The target is a family 9 glycosyltransferase (a heptosyltransferase) from Flavobacterium, and the sequence used may be just one domain of it. The site is mostly helical, with some neighbouring loops, and mixes charged side chains with hydrophobic ones. The binder is a nanobody of 115 residues.

Target sequence: MLSIIGSSLDKTYPLDYMSKLIDFIAAKGDVNLLFNYMPQQNEAAKIIYDGCTEATKSKIYPTALGKNIREFIAIMDSCYLIIGNDGGAINMAKALEKPSFIVFSPWIDKKGWATFEDGINHISLHLQEFKPNLFRGKSAKIIKKETAEFYREFTPELIYPKLSTFLKTHLK

Starting nanobody: EVQLVESGGGLVQTGDSLRLSCAASGSTSSIEMMAWFRQAPGKQRELVARVFSDGRTYYADFAKVRFTISRDTAKQTVYLQMSSLRPEDTAVYYCAVWFGLTRYWGQGTQVTVSS

Predicted starting complex, target first:
């Protein structure tokens, strides 16, 4: 399952970068890609889809929306793993013990998530782990105001190494 | 904030070429995607083409052969080169940009193709 869109702009990995991550995932094996998003996010989901290669598009299933929490749990339970933005899908992955790979927003403090991170089944990435100097002397309030600029620094190339290891571990 | 200014529309004849421009100003460093849309009278606005920050492009089926989208990242300007224009291409052409879930529209430029 792919949590492709966050709850707000300041929690959503750039749509063009998400397309690159999805192409990377699709290249790692014979997989089915379930897009998880809300109906009001359809235009943003289309942008991500349009940014993928034709080979990747053939593996995408864009309608994995549950009408309630029971349907969402059933859909998630049928998936091998979840990859994407921080949000409600993370809490479901924890409850279902599904392997999870999460890209945090630059302004979010991942301290609560870090207690579930084991480096194997539950992995999270934060831009500060790669580019700590960008955060020097800046409050969470300032970082939230400048989230879009911080996200542009969080390129797919920073994510690929840990994402590749996660996929190798869990896609077989 | 982002402001979008379209230009290059006008009245042309069937078979002519036309180049639309859209300049983005303001907080432009985080633009993820730029696009052209069009709206003919009495019809819904439809996607023409997209260009992503890394230069990847997407075209609607009607645009694949005759239209080319491009981007000048230094100027934060998107172009639509239209060739072999037909009367059915008559529409208001809108520039759009995306920052995640936030979208900005231009005011549009009229393209009219006479027979």
């Amino acid at each position: 399952m792919l949590s492709i869109i966050g709850s707000s702009l300041d929690k959503t990995y750039p749509l063009d970068y998400m397309s690159k991550l999805i192409d990377f995932i699709a290249a790692k094996g014979d997989v089915n890609l379930l897009f998880n998003y809300m109906p009001q996010q359809n235009e943003a989901a289309k942008i991500i889809y349009d940014g993928c290669t034709e080979a990747t598009k053939s593996k995408i299933y864009p309608t994995a929306l549950g009408k309630n929490i029971r349907e969402f749990i059933a859909i998630m339970d049928s998936c091998y793993l979840i990859i994407g933005n921080d949000g409600g899908a993370i809490n479901m992955a924890k409850a279902l013990e599904k392997p999870s790979f999460i890209v945090f927003s630059p302004w979010i403090d991942k301290k609560g998530w870090a207690t579930f991170e084991d480096g194997i089944n539950h992995i999270s990435l934060h831009l500060q782990e790669f580019k700590p100097n960008l955060f020097r002397g800046k409050s969470a309030k300032i970082i939230k105001k400048e989230t879009a600029e911080f996200y542009r620094e969080f390129t797919p190339e920073l994510i690929y190494p840990k994402l590749s290891t996660f996929l190798k571990t869990h896609l077989k | 904030e982002v402001q979008l200014v379209e230009s290059g529309g006008g009245l042309v004849q069937t078979g002519d070429s036309l180049r639309l421009s859209c300049a983005a100003s303001g907080s432009t460093s985080s633009i993820e995607m730029m696009a052209w849309f069009r709206q003919a009278p009495g019809k819904q606005r439809e996607l023409v083409a997209r260009v992503f920050s890394d230069g990847r492009t997407y075209y609607a089926d009607f645009a694949k052969v005759r239209f080319t989208i491009s981007r000048d990242t230094a100027k934060q300007t998107v172009y639509l080169q239209m060739s072999s224009l037909r009367p059915e291409d008559t529409a208001v052409y809108y520039c759009a940009v995306w920052f995640g879930l936030t979208r900005y529209w231009g005011q549009g430029t009229q393209v009219t193709v006479s027979s």

Residues are numbered sequentially along each chain, without an antibody numbering scheme. All structures and outcomes here are predictions of how good the interface is, and none has been tested by experiment.

At the outset, the nanobody's CDR1 places Glu32 by the target's Pro14 to Asp16. CDR2 lies across the target's Asp16, Lys20, Ile47, Asp50 and Gly51, and CDR3 reaches its Glu43 and Ile47. Each step mutates the incumbent, the best design so far, and is judged against it.

The first step puts asparagine in place of Arg50 and aspartate in place of Arg56, and the variant ranks lower. In the incumbent, Arg50 lies against the target's Ile47 and forms a salt bridge with its Asp50, while Arg56 hydrogen-bonds to the target backbone at Asp16 and Gly51. The variant cannot be placed reliably. Removing positive charge and adding negative charge near an acidic surface is a plausible cause, but the two mutations cannot be separated.

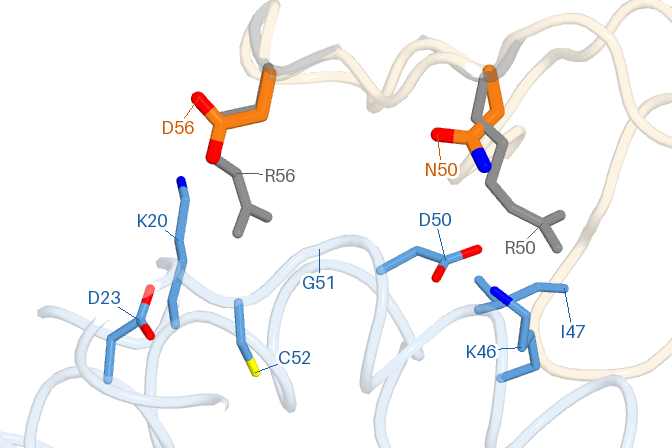
Asn50 and Asp56 laid onto the earlier pose near Lys20, Asp23, Ile47 and Asp50, with old side chains gray, new ones orange and target residues blue. In every panel, a dashed line is a polar contact in that particular model; the text follows the consensus of the predictions, so the two can differ.

Arginine in place of Tyr58, together with valine in place of Thr102, is predicted to be deleterious. Tyr58 rests against the target's Asp50, whereas Thr102 has no consistent partner. Arginine might seem a natural match for that aspartate, yet the model finds no dependable binding mode, and either mutation could be responsible.

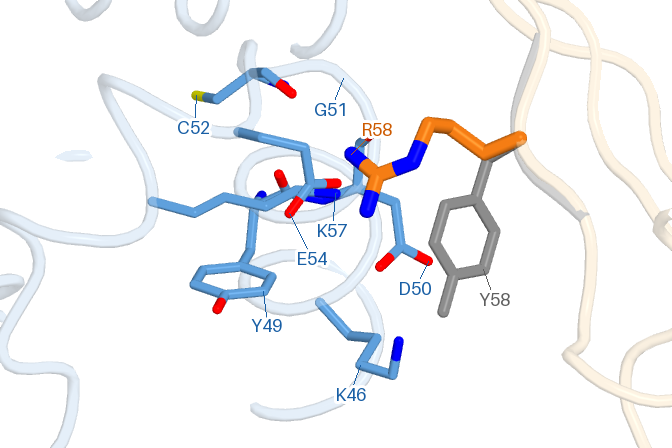
Arginine in place of Tyr58, laid onto the earlier pose near the target's Lys46, Asp50 and Gly51.

With tyrosine in place of Phe52, the nanobody is more likely to bind, by the model. The phenylalanine sits against the target's Asp16, Ile47, Asp50 and Gly51. Tyrosine keeps the contact with Asp16 and Gly51 and adds hydrogen bonds to the backbone of Ile47 and Gly51. The hydroxyl probably anchors the ring, enough to outweigh the binder's Glu32 losing its hold on the target's Leu15 and Asp16. Tyr52 is carried forward.

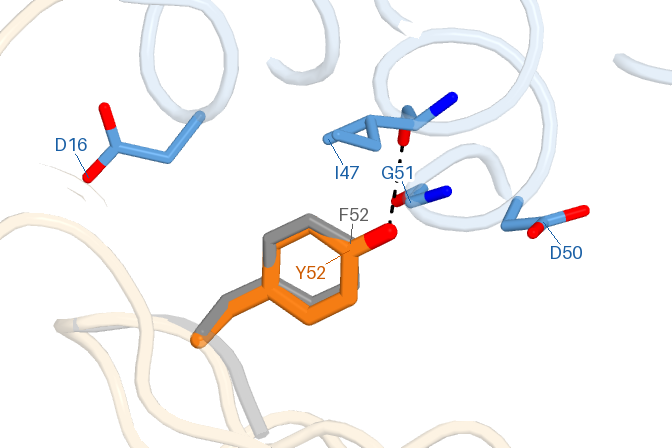
Tyrosine in place of Phe52, with the target's Asp16, Ile47, Asp50 and Gly51.

Histidine in place of Arg56 ranks far lower. The arginine donates hydrogen bonds to the target backbone at Asp16 and Gly51, and with histidine the placement of the nanobody becomes uncertain. A shorter, mostly neutral ring is presumably unable to span those two segments.

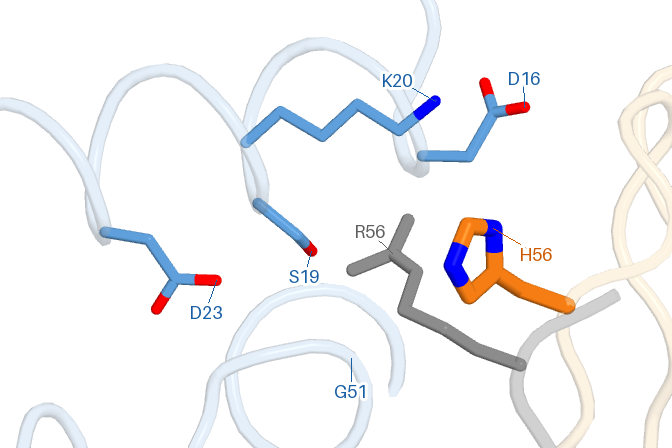
Histidine in place of Arg56, near the target's Asp16, Lys20, Asp23 and Gly51.

Leucine in place of Arg56 is predicted to be strongly deleterious. Again no trustworthy complex emerges. Leucine's side chain has no hydrogen-bond donor, so it cannot take over the bonds to the target backbone, and hydrophobic bulk appears to be no substitute.

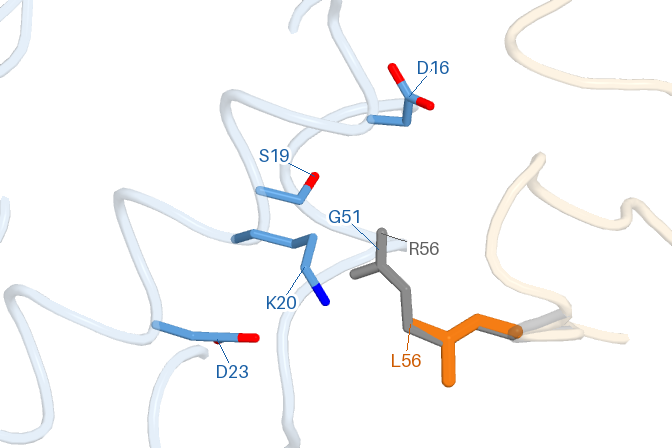
Leucine in place of Arg56, laid onto the earlier pose near the target's Asp16, Lys20, Asp23 and Gly51.

Lysine in place of Arg56 leaves the nanobody much less likely to bind, by the model. It keeps the charge and most of the length, yet its complex is also poorly defined. Taken together, these substitutions suggest that the site needs the guanidinium group itself, whose broad array of donors can bridge separate backbone carbonyls.

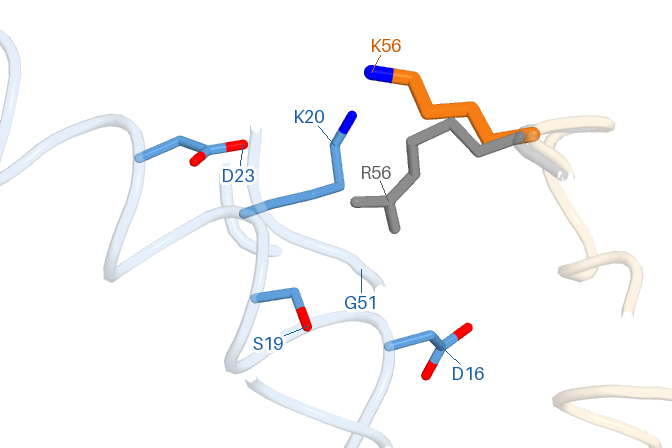
Lysine in place of Arg56, laid onto the earlier pose near the target's Asp16, Lys20, Asp23 and Gly51.

In CDR3, phenylalanine in place of Leu101 ranks far below the incumbent. The leucine nestles among the target's Leu9, Thr12 and Leu15, while the variant has no reliable pose. Since both residues are hydrophobic, shape is the likely problem: a larger, flat ring may not fit where a branched chain does.

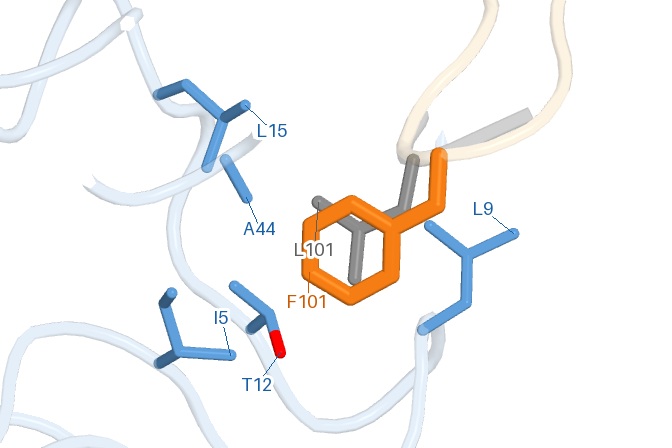
Phenylalanine in place of Leu101, with the target's Ile5, Leu9, Thr12, Leu15 and Ala44.

The next step combines threonine in place of Tyr52 with phenylalanine in place of Tyr58, and the predicted effect is strongly deleterious. The model cannot settle on a complex. Threonine lacks the ring that covers the target's Asp16 and Gly51 and is probably too short for Tyr52's backbone hydrogen bonds. That is a reasonable suspect, but position 58 also loses a hydroxyl beside the target's Asp50, so the blame cannot be assigned.

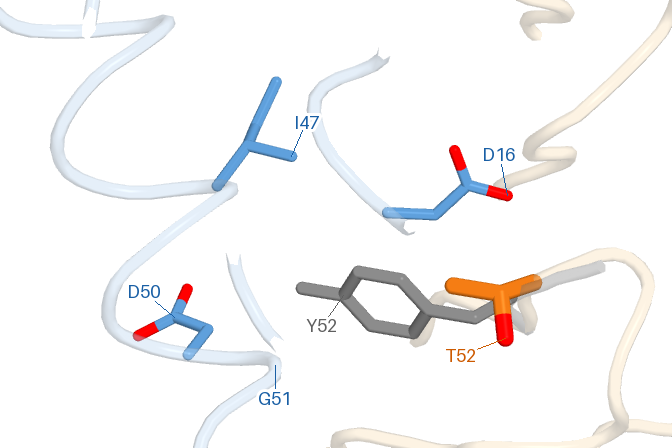
Threonine in place of Tyr52, laid onto the earlier pose with the target's Asp16, Ile47, Asp50 and Gly51.

Alanine in place of Ser30, in CDR1, is predicted to be beneficial. The serine only grazes the target's Ala148, Glu149 and Arg152, whereas alanine sits snugly against them. The binder's Glu32 also recovers its hydrogen bond to the backbone of the target's Leu15 and its contact with Asp16. A methyl group can probably approach this helix without the cost of desolvating a hydroxyl. Ala30 joins the incumbent.

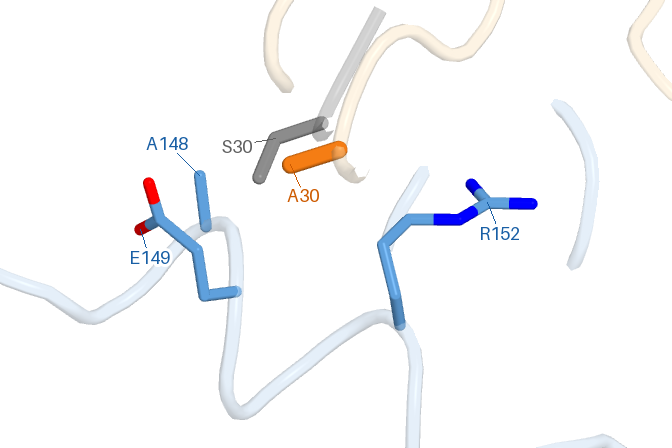
Alanine in place of Ser30, with the target's Ala148, Glu149 and Arg152.

Tryptophan in place of Thr102 ranks lower. The threonine just brushes the target's Leu9, and the indole makes fuller contact with it. The contacts do not explain this result, which shows that added hydrophobic contact need not improve a prediction.

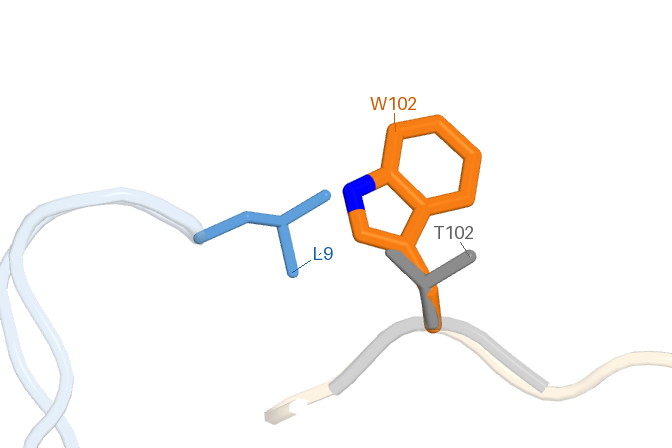
Tryptophan in place of Thr102, beside the target's Leu9.

Aspartate in place of Glu32, with proline in place of Tyr58, makes binding much less likely, by the model. Glu32 touches the target's Pro14, Asp16 and Arg152 and hydrogen-bonds to the Leu15 backbone, while Tyr58 lies on its Asp50 and now hydrogen-bonds to its Lys46. The variant yields no credible pose. Aspartate shortens the reach, and proline removes the ring and may distort the strand, so either could contribute.

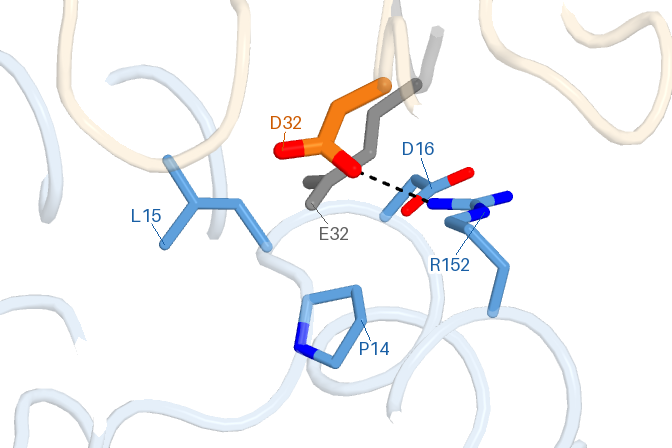
Aspartate in place of Glu32, with the target's Pro14, Leu15, Asp16 and Arg152.

Isoleucine in place of Asp54, with glutamine in place of Gly100, ranks higher. Position 54 trades a salt bridge with the target's Lys20 for nonpolar contact with Asp16, Tyr17 and Lys20. Gly100 only skims the target's Leu15, whereas glutamine rests on its Ala148. The binder's Trp98 gains contact with the target's Leu15, Glu43 and Ala44, although Ala30 slips from Glu149 and Arg152, and Glu32 from Asp16. An exposed salt bridge may be worth less than covering this surface, but neither mutation can take the credit alone. Both are kept.

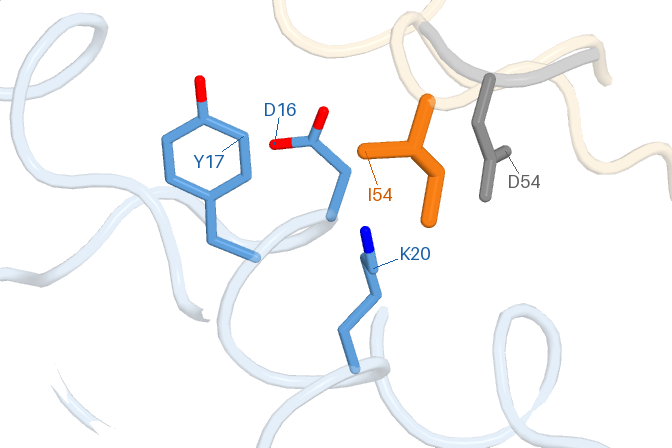
Isoleucine in place of Asp54, with the target's Asp16, Tyr17 and Lys20.

Aspartate in place of Glu32, this time alone, is predicted to be deleterious. Glutamate touches the target's Pro14 and hydrogen-bonds to its Leu15 backbone, despite the nearby negative charge of Asp16. Aspartate gives these up for a salt bridge with the target's Arg152. Some neighbouring binder residues gain contacts, but Trp98 loses the target's Leu15 and Ala44, and Leu101 loses its Ile5. The longer side chain seems to seat the nanobody better, even without that salt bridge.

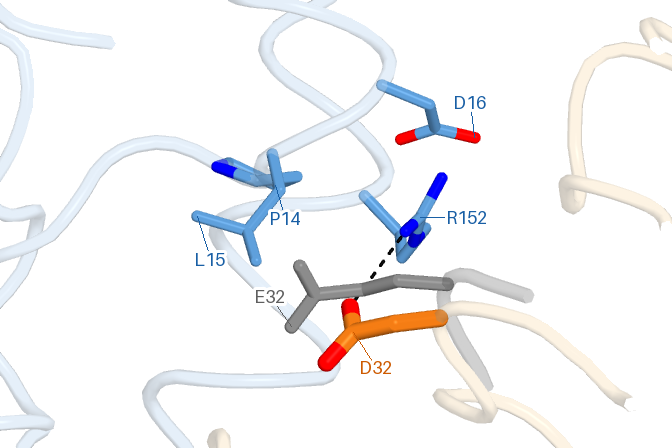
Aspartate in place of Glu32 as a single mutation, with the target's Pro14, Leu15, Asp16 and Arg152.

Arginine in place of Ser53 ranks far lower. The serine makes only glancing contact with the target's Asp16 and Arg152. The new residue forms a backbone hydrogen bond with Asp16 but presses its positive side chain against Arg152. Meanwhile the binder's Ala30 leaves the target's Ala148, and Glu32 loses Pro14 and the Leu15 backbone. Charge repulsion and crowding probably combine to dislodge CDR1.

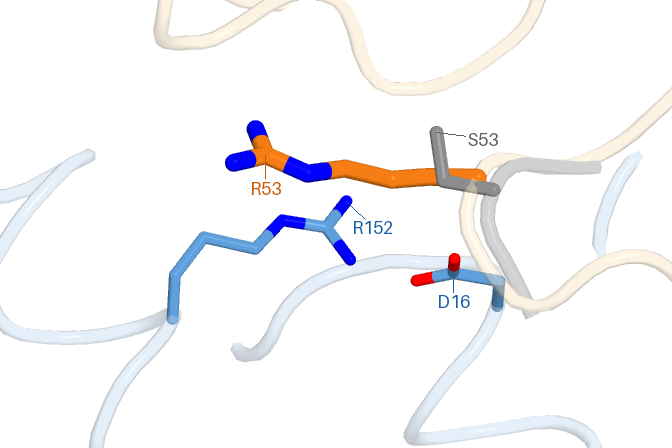
Arginine in place of Ser53, with the target's Asp16 and Arg152.

With tyrosine in place of Ile31, the model finds binding much less likely. The isoleucine has only marginal contact with the target's Arg152, so the interface contacts do not account for the variant's uncertain pose. Ile31 may instead support the shape of CDR1.

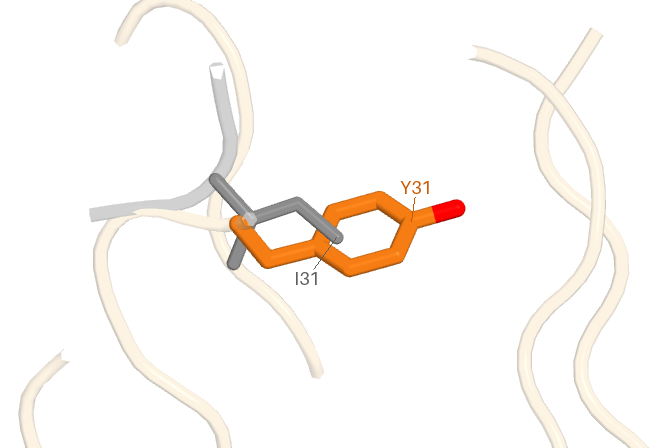
Tyrosine in place of Ile31, with no target residue close enough to be drawn.

Leucine in place of Ile54 is predicted to be strongly deleterious. It keeps contact with the target's Tyr17 and Lys20 but loses Asp16, and the binder's Trp98 comes away from the target's Leu15 and Ala44. New hydrogen bonds from the binder's Ser53 to the target's Asp16 and Arg152 do not compensate. Isoleucine's branch near the backbone may be what fits here, though the penalty is larger than these contact changes would suggest.

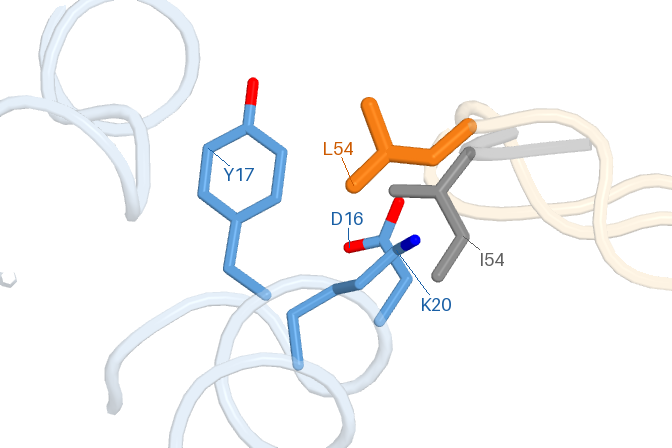
Leucine in place of Ile54, with the target's Asp16, Tyr17 and Lys20.

Isoleucine in place of Phe99 ranks higher. The phenylalanine has no persistent target contact, the isoleucine only brushes the target's Ala148, and the binder's Trp98 loses the target's Ala44. The contacts offer little explanation, so an effect on the shape of CDR3 is only a guess. Ile99 is retained.

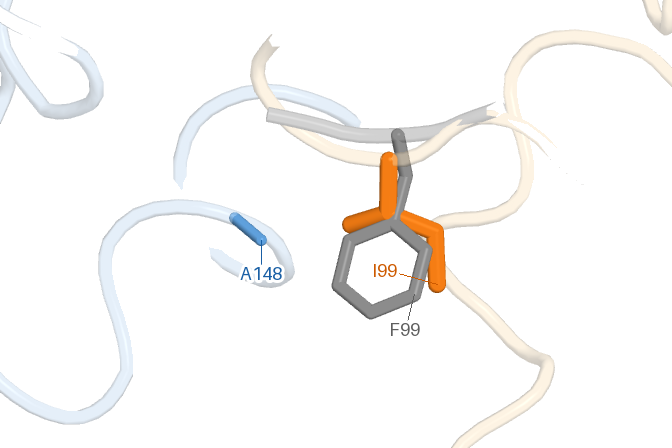
Isoleucine in place of Phe99, beside the target's Ala148.

The resulting incumbent is the best design of the run, carrying Ala30, Tyr52, Ile54, Ile99 and Gln100. It ranks far higher than the starting nanobody, and its interface is predicted with confidence.

Final nanobody: EVQLVESGGGLVQTGDSLRLSCAASGSTSAIEMMAWFRQAPGKQRELVARVYSIGRTYYADFAKVRFTISRDTAKQTVYLQMSSLRPEDTAVYYCAVWIQLTRYWGQGTQVTVSS

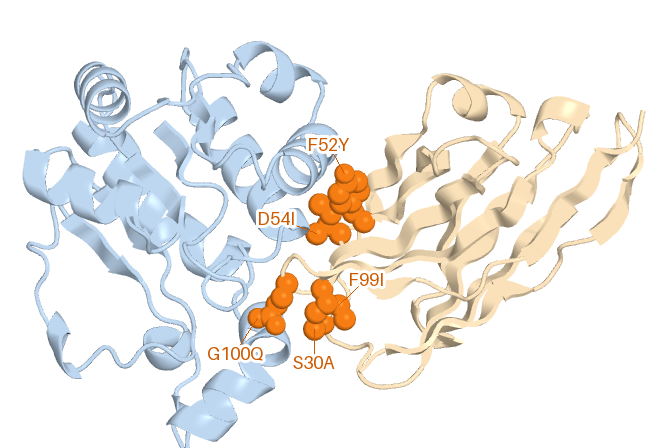
The whole final complex, with the target pale blue, the binder pale orange and the side chains that differ from the start as orange spheres.

For this target, the predictions favor side chains that reach its backbone. In the binder these are tyrosine at 52, bonding to Ile47 and Gly51; glutamate at 32, bonding to Leu15; and arginine at 56, which in the final model bonds to Gly51 and forms a salt bridge with Asp23. They also favor closely fitted nonpolar residues: alanine at 30 against the target's Ala148, isoleucine at 54 over its Asp16, Tyr17 and Lys20, and leucine at 101 among its Ile5, Leu9, Thr12 and Leu15. Isoleucine is preferred to phenylalanine at 99, for unclear reasons.

The binder's Met33 and Trp98 cover the target's Ile47, its Arg50 and Arg103 pair with Asp50 and Glu43, its Tyr58 rests on Asp50, and its Gln100 touches Ala148. None of these was tested by a mutation of its own, so their individual importance is less certain.

The predictions disfavor large aromatic rings at binder positions 31, 101 and 102, and arginine at 53 beside the target's Arg152. They also warn against assuming that similar residues are interchangeable, since lysine in place of Arg56, aspartate in place of Glu32 and leucine in place of Ile54 all rank lower.